A nanobody against a Brevibacterium DUF4258 protein

A tyrosine sat in a short loop between a helix and a strand, with a histidine on either side of it. It belonged to our target, a DUF4258 domain-containing protein from Brevibacterium. All structures and binding effects here were model predictions, and experiments might show something different.

The target sequence was: MQLNITKHARDRFVDRGVTDEDVENAMLHYHTTYPTPKPSVCFEGPGLNGDTLRIWCPPDEAGPEEFTIKSVAWKGVD

The starting nanobody was: QVQLVETGGGLVQAGGSLRLSCAASGRTLRNYDMAWFRQAPGTEREFVALINVFGGTNYADSVKGRFVISRDNDKNMAYLQMNSLKSEDTAIYYCGAHYPGGPFTGGKPESYDYWGQGTQVTVSS

In silico complex, binder last:
Amino acid sequence: MQLNITKHARDRFVDRGVTDEDVENAMLHYHTTYPTPKPSVCFEGPGLNGDTLRIWCPPDEAGPEEFTIKSVAWKGVD
Amino acid sequence: QVQLVETGGGLVQAGGSLRLSCAASGRTLRNYDMAWFRQAPGTEREFVALINVFGGTNYADSVKGRFVISRDNDKNMAYLQMNSLKSEDTAIYYCGAHYPGGPFTGGKPESYDYWGQGTQVTVSS
């Protein structure tokens, strides 16, 4: 699995204390997805500490080989 | 369209093992989340196990450590290895498939786009 992390997503990693390993774990173990405006798809899964991480990706990109990340946020933290 | 067919069910004594198979046709399973659910008479379909498109797994607490979900994308198959079976595992087991990108909650049967017909597992004491 290769993650393509946009500049915007990298800024969110820094601002929100999210690591690449958190994202990889959440994508391996996601339990919820739903479409969102812009359009995008949100994936929800556990980060390394077990808290739920939300990951936004372009629509139609469900392939296992390469994955673009538009943004990230911990669920319940604004 | 995807067609799913479960096999491998049967009668087994408590403590025994079974391996369920889910064969898909119509499309490759490579791009689908796959899950096993089960249903005993008079109950709702209960989540058992999930393997997502990246190979990550999730299990119901009642089966953790005893059941193992897996997939073989080259053979277009998903599997459920069931060990240390108990009488409460008696149910019809269903294989389900979900295409990521739409609404999905992995433990909810409503999230799955395709279902097999089910295979009966009966665990005797």

That tyrosine was the target's Y30. Numbering ran sequentially along each chain, with no antibody scheme. Every change was made in the nanobody and judged against the best design so far, the reference.

We began with G106->L in CDR3, and predicted binding became much stronger. The starting nanobody had no reliable placement on the target. Now L106 lay against the target's H31, and their backbones formed a hydrogen bond. Leucine probably helped by adding packing surface and restraining a flexible loop. This became the reference.

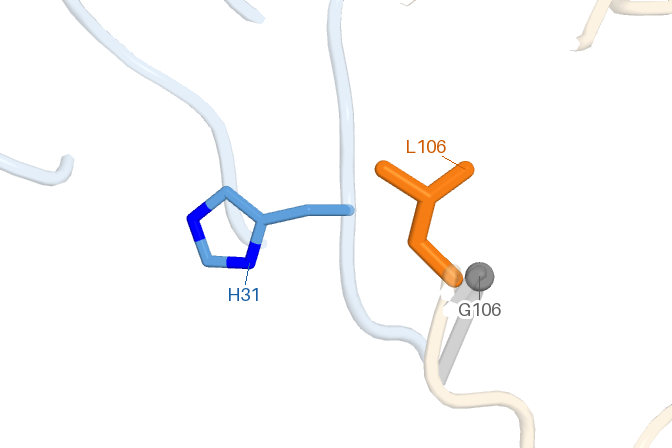
G106->L beside the target's H31, with the old side chain gray, the new one orange and target residues blue. The close-ups each come from a single predicted structure, whose polar contacts are dashed; the text follows the consensus of the predictions, so the two can differ.

With D33->V in CDR1 and N58->T in CDR2, computed binding went down. The aspartate had hydrogen-bonded to the target's Y30, which valine only grazed. The asparagine had touched the target's H29 and bonded to the Y30 backbone, while threonine made no lasting contact. Either loss could have mattered.

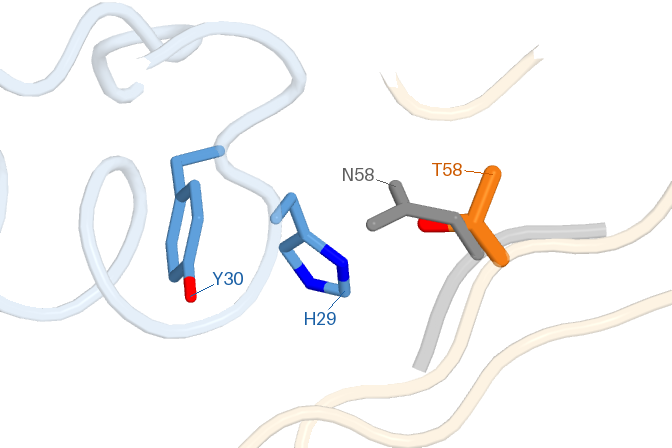
N58->T with the target's H29 and Y30.

G56->L in CDR2 together with F104->P in CDR3 was predicted to impair binding severely. No reliable placement remained. G56 had only brushed the target's L28, but F104 had covered target residues Y30 through T33 and paired its backbone with T33. Proline lacks both the aromatic ring and a backbone NH, making it the likelier culprit.

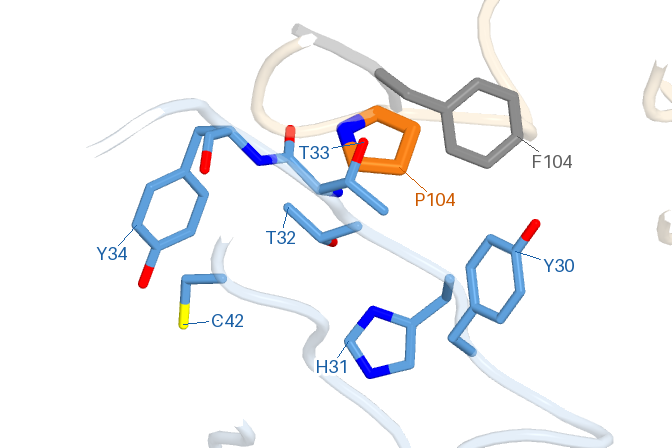
F104->P laid onto the earlier pose, with target residues Y30 through Y34 and C42.

Next came P100->I and F104->Y, both in CDR3, and computed binding went up sharply. Proline had barely reached the target's Y30, whereas isoleucine packed against the target's F43, a natural hydrophobic partner. Tyrosine kept the old ring's contacts and added a hydrogen bond to the target's T33. Although the binder's T57 and N58 lost contacts, both changes entered the reference.

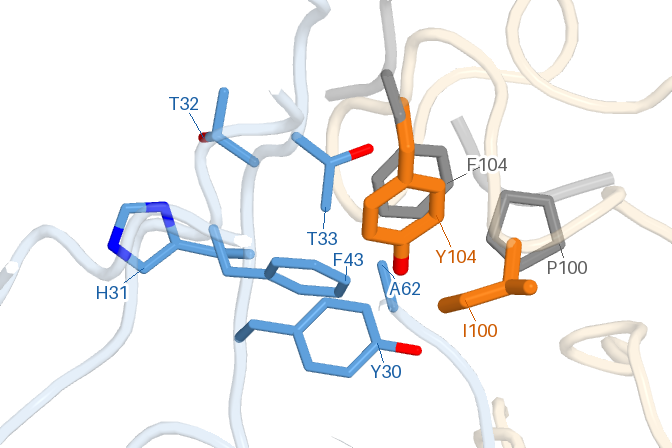
F104->Y and P100->I with the target's Y30 through T33, F43 and A62.

Predicted binding was much weaker after G56->Q and I100->R. Glutamine reached the target's H29. Arginine left F43 to touch the target's F67 and bond to the backbone of A62 and G63. Meanwhile the binder's R30 lost its salt bridge to the target's E65, and its N52 lost a bond to M27. The new contacts apparently did not compensate.

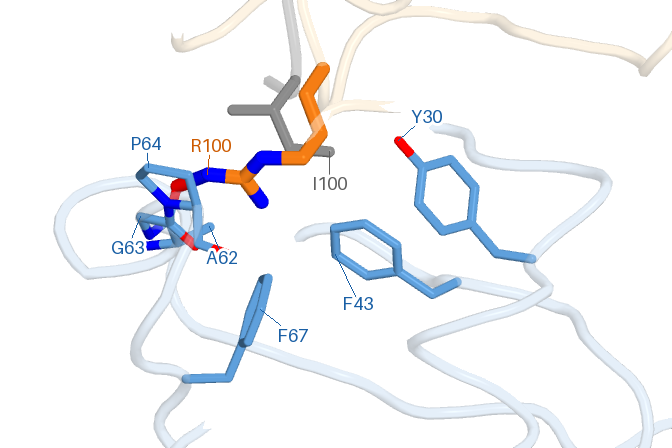
I100->R with the target's Y30, F43, A62, G63, P64 and F67.

F54->R in CDR2, paired with I100->D, sent computed binding far down. The phenylalanine had nestled among the target's M1, M27, Y30, G63, P64 and F67, and arginine kept only M27, P64 and F67. Aspartate scarcely touched F43. Both changes put charge into largely nonpolar surroundings, a plausible cost.

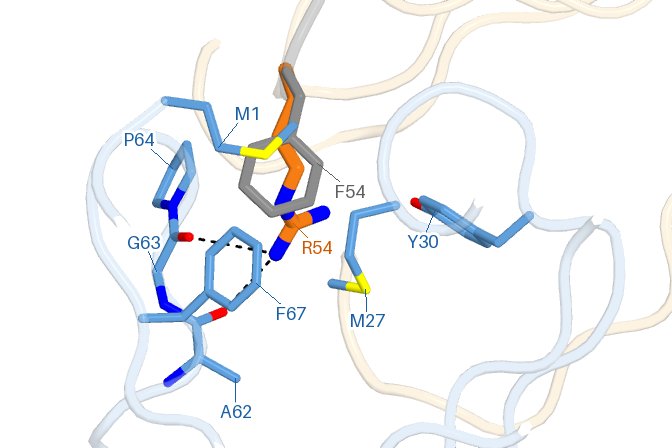
F54->R among the target's M1, M27, Y30, A62, G63, P64 and F67.

The combination of I100->G and L106->I was predicted to impair binding greatly. I106 held the target's H31 as leucine had, but glycine had no side chain to offer F43. The binder's Y104 also came away from H31 and T32. The contacts pointed more toward position 100, without separating the two changes.

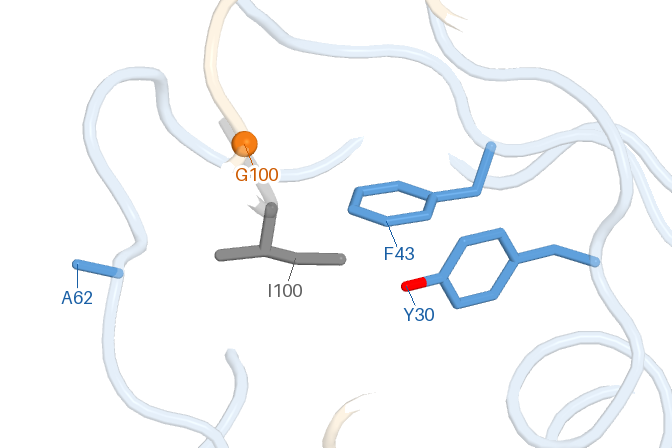
I100->G with the target's Y30, F43 and A62.

For D33->I with T105->N in CDR3, predicted binding was far weaker. The nanobody no longer settled convincingly on the target. T105 had barely met the target's H31, whereas D33 had both packed against Y30 and hydrogen-bonded to it. An isoleucine side chain cannot make that bond, which may have contributed.

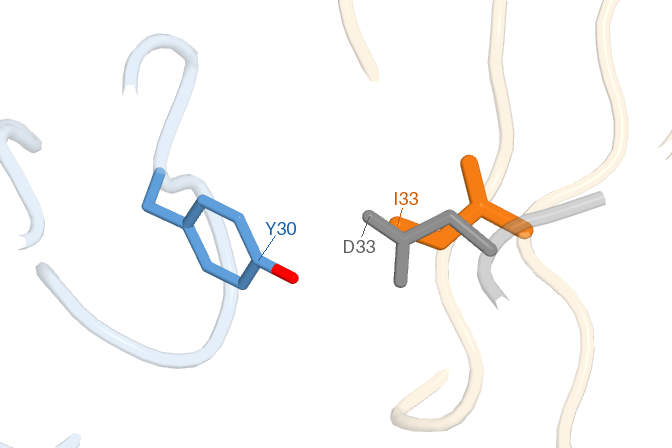
D33->I beside the target's Y30.

Two CDR2 changes, V53->I and G56->L, brought computed binding down steeply. Valine had rested on the target's P64, which isoleucine only skimmed. Leucine gained contact with the target's L28 and H29, but the binder's R30 salt bridge and its N52 bond to M27 disappeared. The extra bulk may have nudged the loop out of position.

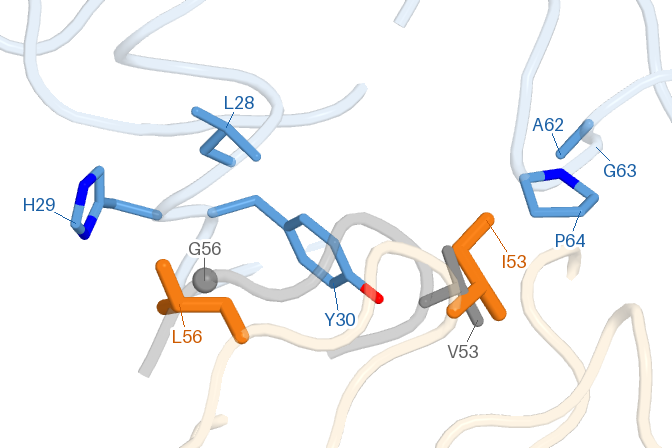
V53->I and G56->L with the target's L28 through Y30 and A62 through P64.

G56->N with Y104->F also gave much weaker predicted binding. Asparagine packed on the target's L28 and H29 and hydrogen-bonded to H29, while phenylalanine kept the tyrosine's contacts except T32. As with Q56 and L56, the binder's N52 lost its bond to M27, hinting that a side chain at 56 disturbed CDR2.

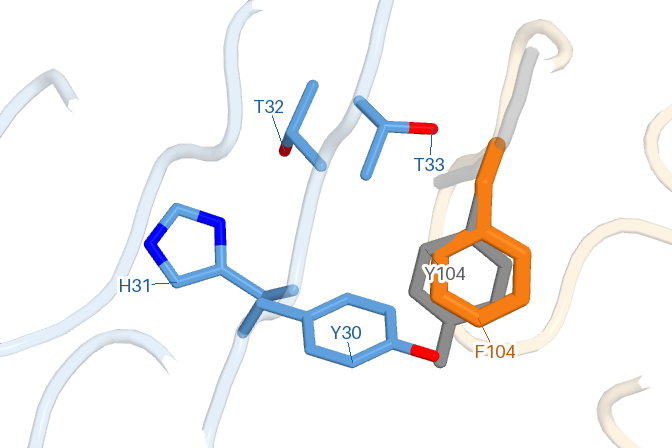
Y104->F with the target's Y30 through T33.

On its own, N52->V in CDR2 was predicted to impair binding substantially. Asparagine had packed on the target's Y30 and hydrogen-bonded to the backbone of M27 and L28, at the end of the helix. Valine touched L28 and Y30 but made neither bond. This suggested that the helix end needed a polar partner.

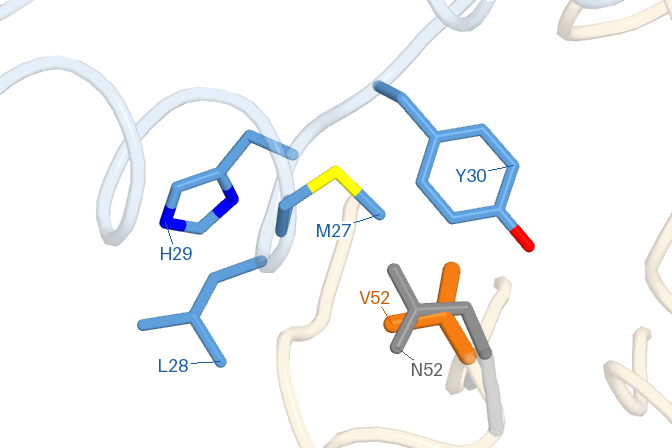
N52->V with the target's M27 through Y30.

When Y99->L and Y104->W were made in CDR3, computed binding went up. Neither residue at 99 had a lasting target contact. Tryptophan covered the target's Y30 through T33 and kept the backbone pairing with T33, though not the additional hydrogen bond. The binder's T57 and N58 regained their hold on L28, H29 and Y30. The broader ring may have suited the strand, but an indirect effect of L99 was also possible. Both were carried into the new reference.

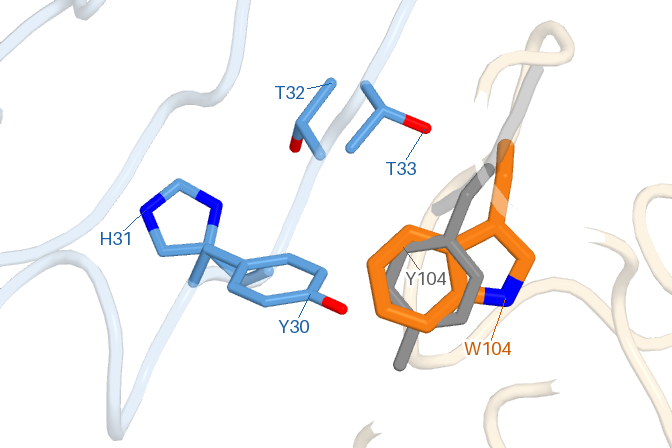
Y104->W with the target's Y30 through T33.

G101->R and G102->P in CDR3 left predicted binding far weaker. No dependable pose emerged. G101 had lightly touched the target's P35 and V41, and the G102 backbone had bonded to T33. The loop may have needed glycine's small size or flexibility here.

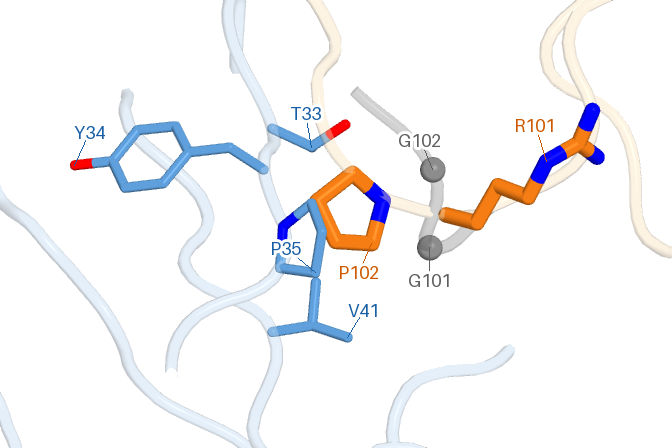
G102->P and G101->R laid onto the earlier pose, with the target's T33, Y34, P35 and V41.

The single reversal I100->P took computed binding a long way down. Proline still packed on the target's F43, although the binder's N31 lost P64 and its F54 lost G63. Those modest differences did not fully explain the drop, but the comparison showed that the model strongly preferred isoleucine here.

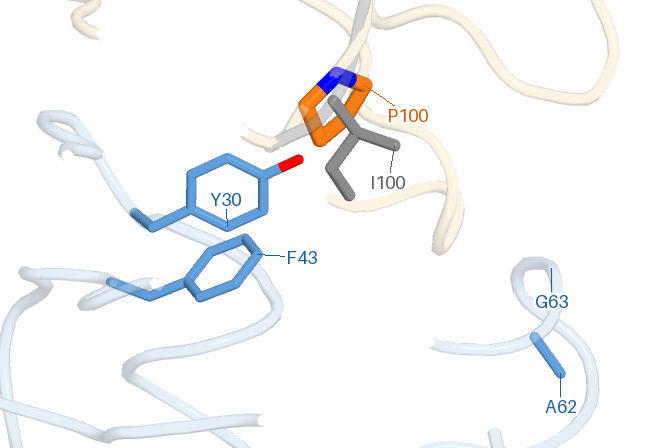
I100->P with the target's Y30, F43, A62 and G63.

N52->F with G101->W was predicted to impair binding heavily. Tryptophan reached well beyond the glycine, touching the target's V41, F43, P58, P59, D60 and F67. Phenylalanine packed on L28 through Y30 but, like valine, gave up the bonds to the helix backbone. The binder's F54 and T57 lost contacts too. Added surface apparently could not replace those interactions.

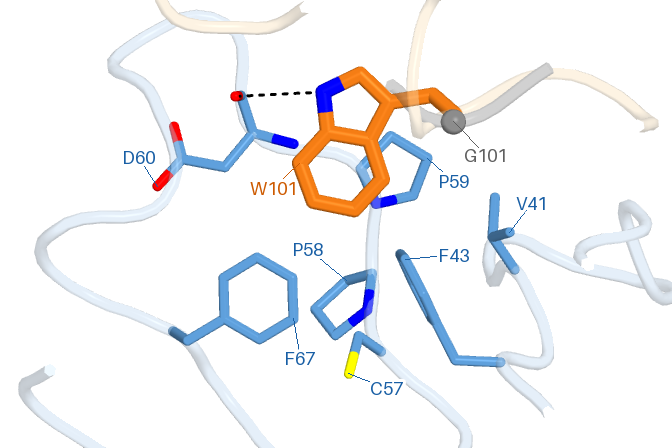
G101->W with the target's V41, F43, C57 through D60 and F67.

After T57->N in CDR2 and H98->L in CDR3, predicted binding was much weaker. T57 had made backbone hydrogen bonds to the target's L28 and H29, which asparagine merely brushed. Position 98 lost a faint touch on T33, and the binder's N31 and V53 came off P64. A loosened CDR2 was one plausible cause.

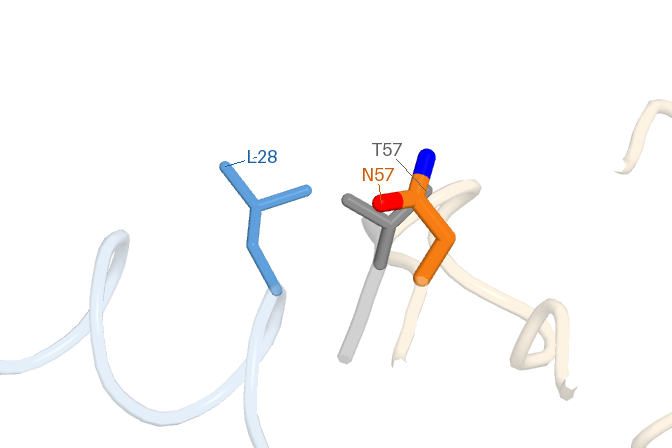
T57->N beside the target's L28.

With D33->A and I100->R, computed binding fell a great deal. The nanobody shifted on the target. Alanine lost the hold on Y30, while arginine packed on V41 and F43 and bonded to the P59 backbone. The binder's N31 and V53 traded P64 for other partners, and its F54 left M1. The rearranged interface seemed a poor substitute.

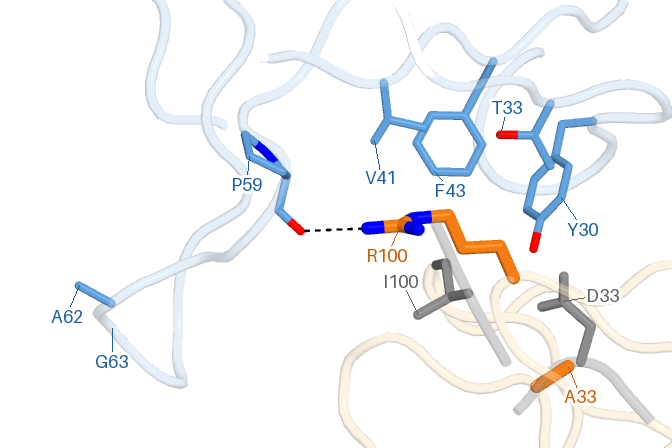
I100->R and D33->A with the target's Y30, T33, V41, F43, P59, A62 and G63.

The best design overall carried Y99->L, P100->I, F104->W and G106->L. It had a confidently modelled interface and far stronger predicted binding than the start.

Its sequence was: QVQLVETGGGLVQAGGSLRLSCAASGRTLRNYDMAWFRQAPGTEREFVALINVFGGTNYADSVKGRFVISRDNDKNMAYLQMNSLKSEDTAIYYCGAHLIGGPWTLGKPESYDYWGQGTQVTVSS

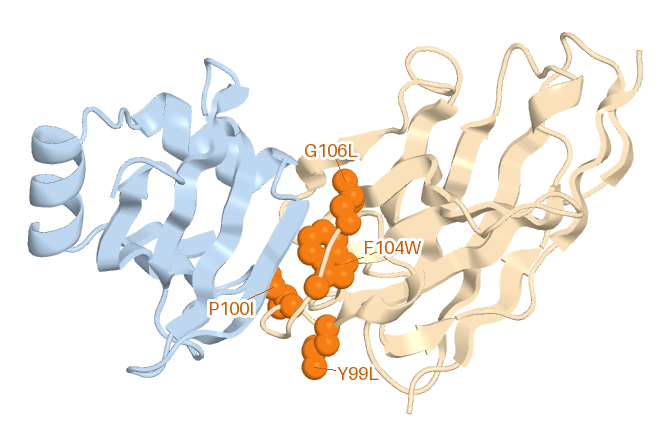
The final complex, with the target pale blue, the nanobody pale orange and side chains that differ from the start as orange spheres.

So what did this target want? Along its strand, the predictions favored a large aromatic at binder position 104 and leucine at 106, with their backbones paired to the target's T33 and H31. They favored hydrophobic isoleucine at 100 against F43, and phenylalanine at 54 among M27, Y30, P64 and F67, with V53 alongside.

Around the target's Y30 and the helix end, they favored hydrogen-bonding partners: the binder's D33, N52, T57 and N58. Its R30 supplied a salt bridge to E65. Of these, only N52 was changed alone, so the case for the others was less direct.

The predictions argued against a nonpolar residue at 52 and proline at 100. From paired changes, they also cautioned against nonpolar residues at 33, charge at 54 or 100, proline at 104, and replacing the glycines at 56, 101 and 102. New contacts were a poor guide when they came at the expense of existing hydrogen bonds.